Design review of a minibinder against a protein arginine phosphatase

The binder covers a long loop and the neighboring helices on the low molecular weight protein arginine phosphatase from Syntrophoarchaeum, a surface that mixes aromatic, aliphatic and charged side chains. It has 63 residues, forming two helices joined by a loop. All structures here are computer models, and the binding outcomes are predictions drawn from them rather than measurements.

Target sequence: MSGKMIVFVCYGNMCRSPMAEGILRSRVDGDIRVLSAGIGAVDGGAHPYAIKAMEELGIDITDHRRRPLERWMVEEASYIFALDEYVYDVLASEFNLSSRLHTLKGFAYGVDEPLGVFDPYGEGLDAFRACRDEIAELIEKAIERGLLDQAVQAHSMQKQH

Starting binder sequence: MSPERRERLIEALRRYIEQPEAYRKNDSNFDPFAPADLTTTYRQRQAEEYQRYRERLEELLAQ

Each variant is made from the current lead, initially the starting binder, and compared with it. Target residues are labeled as such, and all others belong to the binder.

In the presence of A to G at position 12, T to E at 41 and Y to R at 42, predicted binding appears unaffected. In the first helix, A12 rests against target K105 and Y109, whereas G12 makes a backbone hydrogen bond to that lysine. In the second helix, R42 gains a salt bridge to target D119 but nears the like charge of target R16, effects that may cancel. Position 41 makes no lasting contact. The current lead stays.

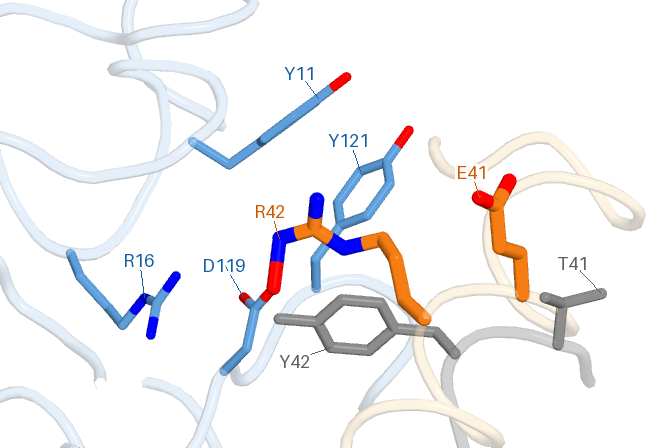
Y to R at 42 and T to E at 41 with target R16, D119 and Y121, showing old side chains in gray, new ones in orange and target residues in blue. These views use one predicted model apiece and draw its polar contacts as dashes; the discussion ignores those that don't recur across predictions.

Combining A to G at position 12, Y to R at 42 and Q to S at 46 is expected to weaken binding sharply, and no reliable complex emerges. The first two substitutions were just tolerated, so suspicion falls on S46. It is probably too short to replace Q46, which lies against target F118 and D119 and hydrogen-bonds to the latter's backbone.

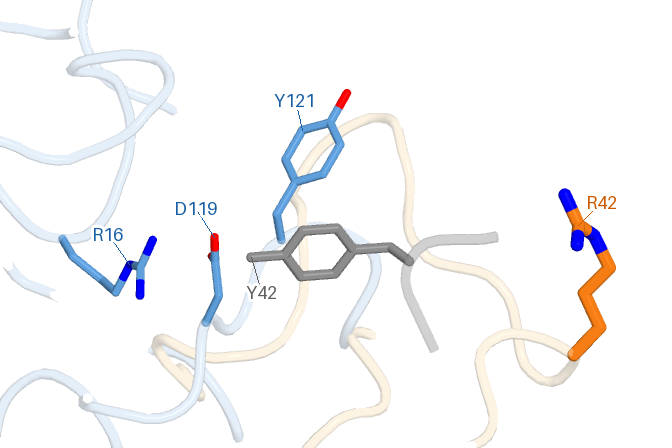
Y to R at 42, overlaid on the earlier design's pose, with target R16, D119 and Y121.

Think of A to F at position 12 with Y to R at 42 as a large predicted downgrade. The binder's placement becomes uncertain. Since R42 can be accommodated, the likelier cause is a phenyl ring crowding the space beside target K105 and Y109.

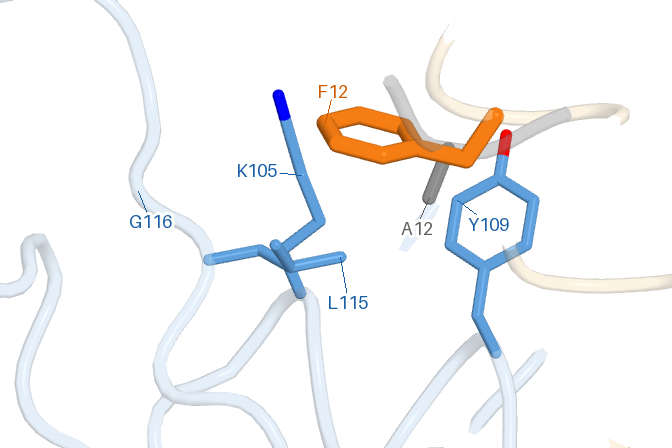
A to F at 12 with target K105, Y109 and L115.

Should R to K at position 5, L to F at 13 and Q to E at 46 be made, modeled recognition of the target will deteriorate severely. No dependable pose remains to explain why. E46 would put an acid beside target D119, and F13 would add bulk where leucine meets target L115. K5 at least keeps the charge that pairs R5 with target D112.

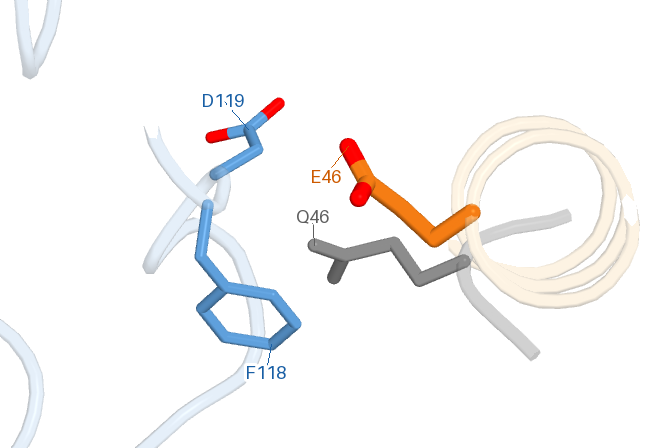
Q to E at 46 with target F118 and D119.

With R to I at position 8, S to P at 28 and F to H at 33 installed, the design is predicted to be an inferior binder. I8 touches target Y109 but cannot reproduce arginine's hydrogen bonds to the backbone of target Y109 and G110. In the binder loop, H33 gives up phenylalanine's contacts with target H47, P48 and Y49, while position 28 stays off the interface. Either loss could matter.

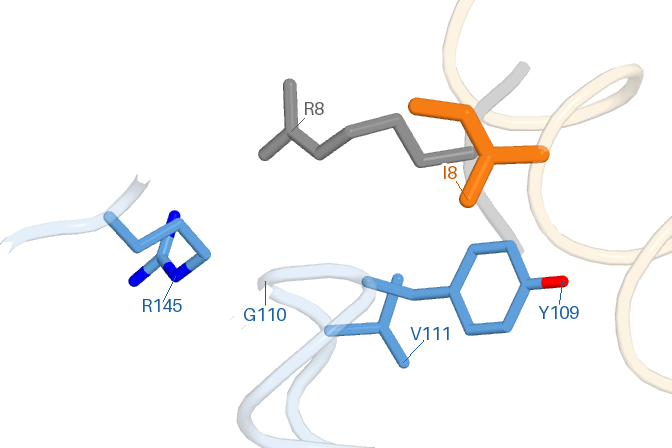
R to I at 8 with target Y109, G110 and R145.

The change of R to E at position 15, A to V at 34 and Q to H at 46 hurts predicted binding. E15 hydrogen-bonds to target Y109 but turns a salt bridge with target E137 into likely repulsion. H46 keeps target F118 and loses the bond to the target D119 backbone. V34 adds contact with target G122, apparently too little to compensate.

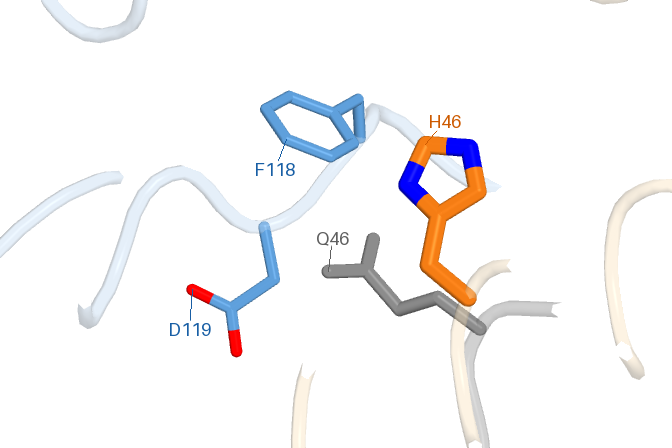
Q to H at 46 with target F118 and D119.

In the presence of L to N at position 13 and Y to F at 53, predicted binding appears greatly diminished, with no trustworthy pose. Both original residues meet target L115. Asparagine is a poor partner for that hydrophobic side chain, and phenylalanine lacks the hydroxyl for Y53's hydrogen bond to the target G116 backbone.

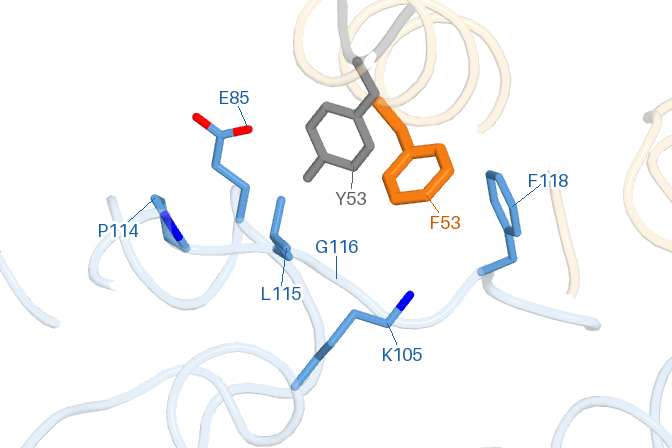
Y to F at 53 with target L115, G116 and their neighbors.

Pairing R to L at position 5 with Q to F at 46 is expected to leave binding as is. L5 exchanges the salt bridge to target D112 for contact with target V111. F46 retains target F118 without the backbone hydrogen bond. Nonpolar contact may offset the polar losses, so neither bond seems indispensable. The current lead is kept.

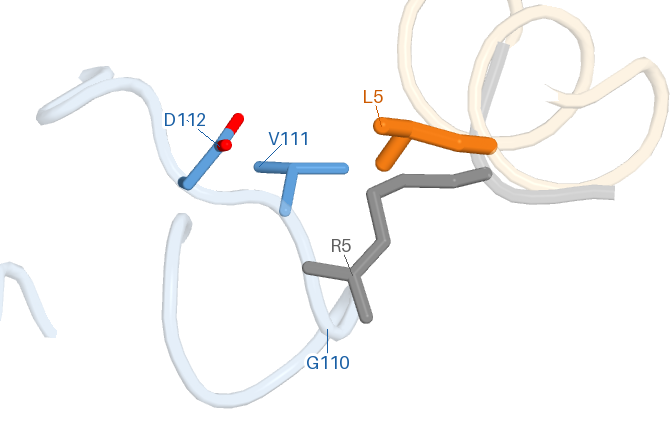
R to L at 5 with target V111 and D112.

Think of R to L at position 5, E to Q at 11 and Y to F at 53 as a steep downgrade in predicted binding. The model finds no convincing arrangement. L5 was just tolerated, which points to the other two. Q11 cannot keep glutamate's salt bridge to target K141, and the recurrence of F53 strengthens the suspicion that the hydroxyl matters.

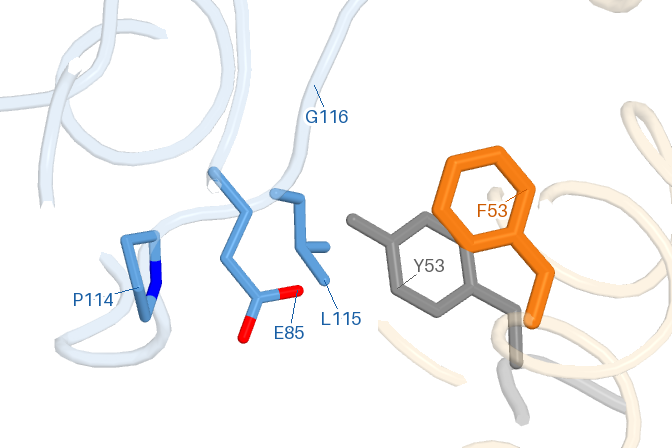
Y to F at 53, overlaid on the earlier design's pose, with target L115 and G116.

Should R to E at position 8 and R to K at 43 be made, recognition is predicted to deteriorate. K43 preserves the salt bridge to target E123. An acid at 8 might seem suited to nearby target R145, but E8 only lies against target Y109, and arginine's backbone hydrogen bonds vanish. Those bonds probably outweigh the charge mismatch.

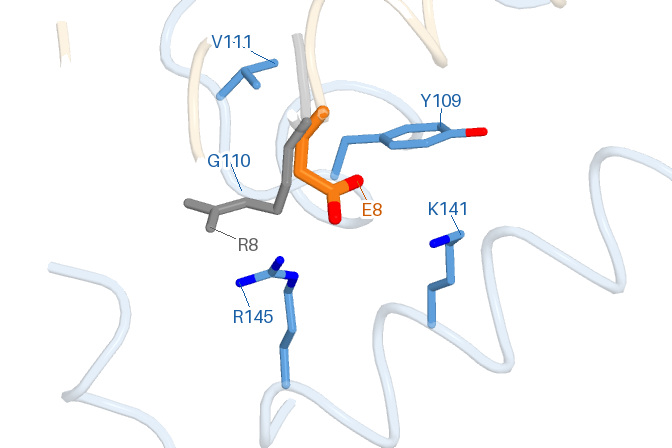
R to E at 8 with target Y109, G110 and R145.

With R to E at position 5, P to Y at 20 and K to I at 25 installed, the model predicts a far superior binder. E5 trades the target D112 salt bridge for contact with target V111, and position 25 makes no lasting contact. Y20 reaches target F118, which proline did not, and Y16 gains target V117. Added aromatic packing is a plausible cause, though no substitution is isolated. This becomes the current lead.

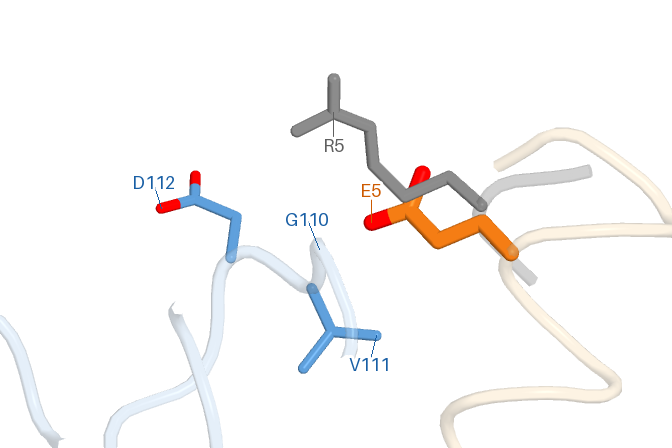
R to E at 5 with target V111 and D112.

The change of R to Y at position 8, Y to W at 42 and Q to R at 46 hurts modeled binding. W42 keeps tyrosine's contacts with target Y11 and Y121. R46 gains a salt bridge to target E123, but R24 loses its contact there. Y8 merely grazes the target, so the missing backbone bonds at 8 are again a likely cost.

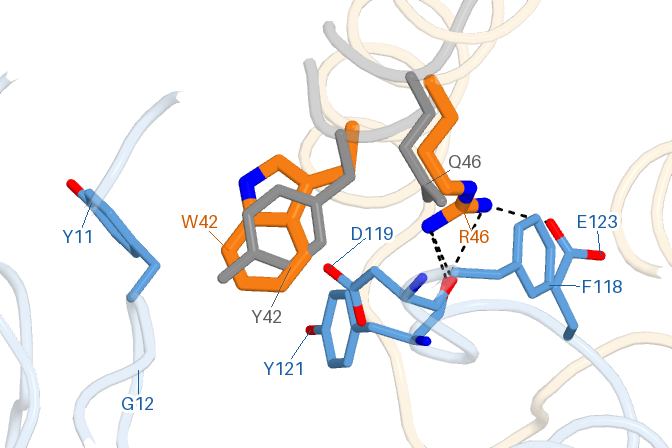
Q to R at 46 and Y to W at 42 with target Y11, D119, Y121 and E123.

In the presence of A to D at position 12, F to I at 30 and R to Q at 52, computed binding appears much diminished. D12 presses a charge against target Y109 and L115 and loses the backbone bond to target K105 that A12 makes in the current lead. Q52 forfeits the salt bridge to target E85. Position 30 is peripheral before and after, so it probably matters least.

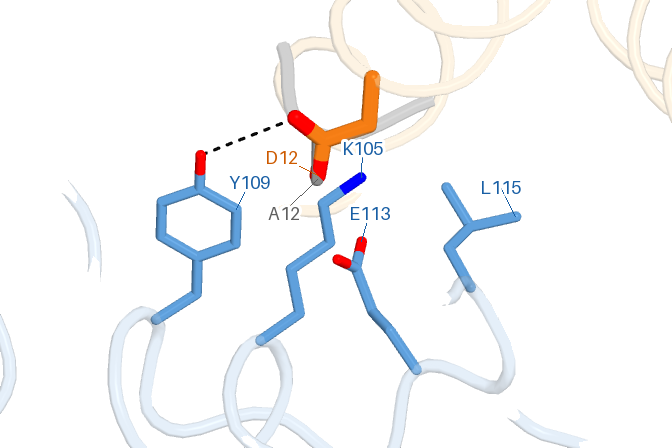
A to D at 12 with target K105, Y109 and L115.

Introducing F to H at position 30, P to M at 32 and A to F at 34 is expected to leave binding unchanged. H30 hydrogen-bonds to target E123, and F34 extends from target Y121 to G122. However, M32 loses proline's contact with target Y49, and D31 loses some of its hold. The loop's gains and losses seem to balance, and the current lead stands.

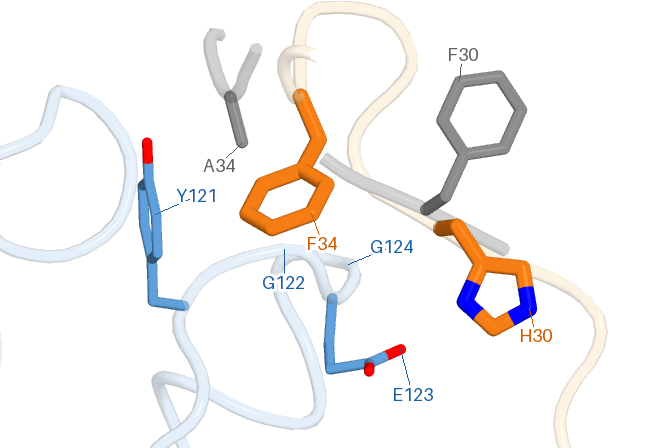
F to H at 30 and A to F at 34 with target Y121, G122 and E123.

Think of E to M at position 5, A to I at 12 and R to Y at 15 as a major predicted downgrade. M5 still meets target V111, and Y15 keeps target E134 but not the salt bridge to target E137. I12 adds target L115, yet its backbone bond to target K105 disappears and neighboring R8 and L9 lose contacts. The branched side chain may be propping the helix away.

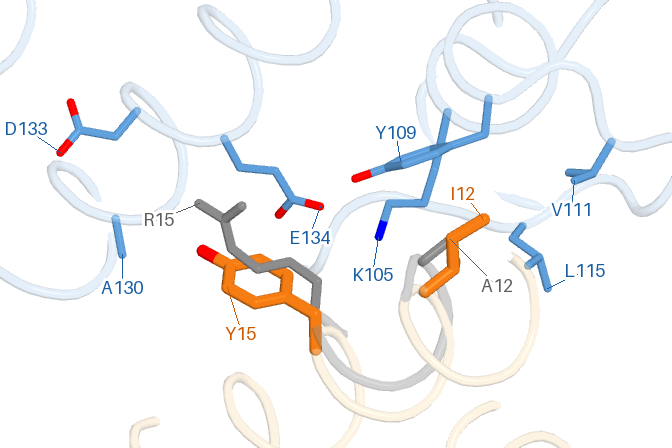
A to I at 12 and R to Y at 15 with target K105, Y109, L115 and E134.

Should R to G at position 15 and E to M at 49 be made, predicted recognition will improve. E49 sits close to target D84 and E85, both acidic. Neutral M49 lies against them instead, and Y53 gains a hydrogen bond to target E85. Relief of repulsion is the likely benefit, although the substitutions are not separated. G15 gives up the target E137 salt bridge, so that bridge seems dispensable. This variant is now the current lead.

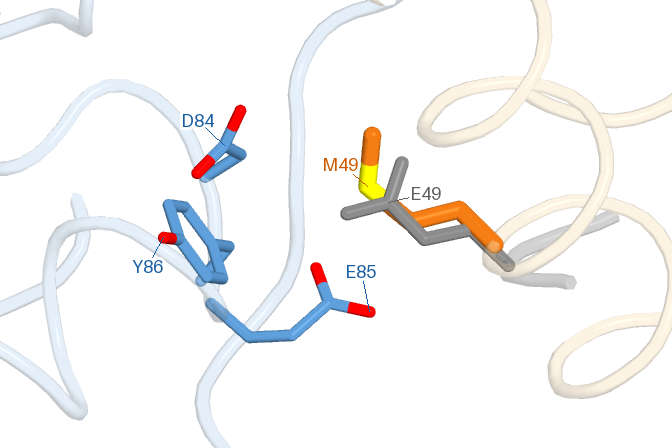
E to M at 49 with target D84, E85 and Y86.

With F to L at position 30 and Y to F at 42 installed, the design is expected to prove an inferior binder. Position 30 remains marginal. Y42 touches target Y11, D119 and Y121, whereas F42 keeps only the last. A polar tip may help seat this side chain, which would also fit the earlier tolerance of arginine.

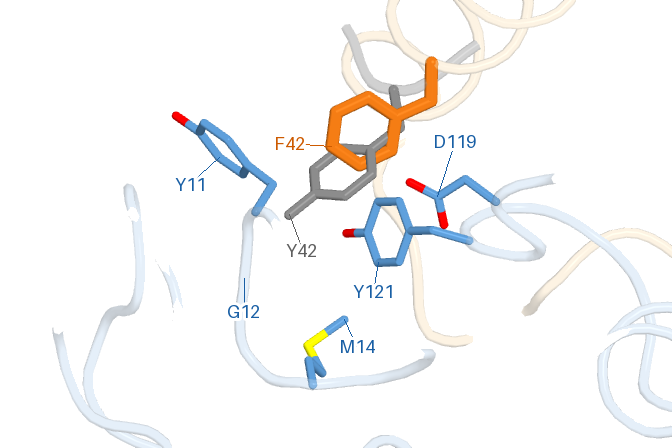
Y to F at 42 with target Y11, D119 and Y121.

The best design overall carries E5, G15, Y20, I25 and M49. It is predicted to bind far better than the starting binder, and its interface is modeled with confidence.

Final binder sequence: MSPEERERLIEALRGYIEQYEAYRINDSNFDPFAPADLTTTYRQRQAEMYQRYRERLEELLAQ

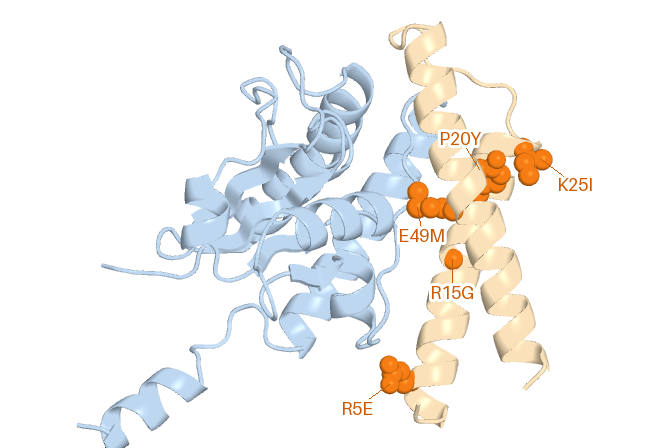
The final complex, with the target in pale blue, the binder in pale orange and side chains that differ from the start as orange spheres.

Because substitutions were tested in groups, the lessons for single positions are inferences. The predictions favor aromatic residues at 16, 20 and 23 around target F118, and F33 against target H47, P48 and Y49. They favor hydrogen bonds to the target backbone from R8 and Y53, and leucines at 9 and 13. Q46 supplies another backbone bond, although phenylalanine is tolerated there. Tyrosine suits position 42, beside target Y11 and Y121.

The acidic patches appear to want a neutral residue such as methionine at 49 and basic partners at 24, 43, 52 and 56, while salt bridges from 5 and 15 look optional. The predictions argue against anything larger than alanine at 12, replacing R8, removing the hydroxyl at 42 or 53, and placing acids at 46 or 49.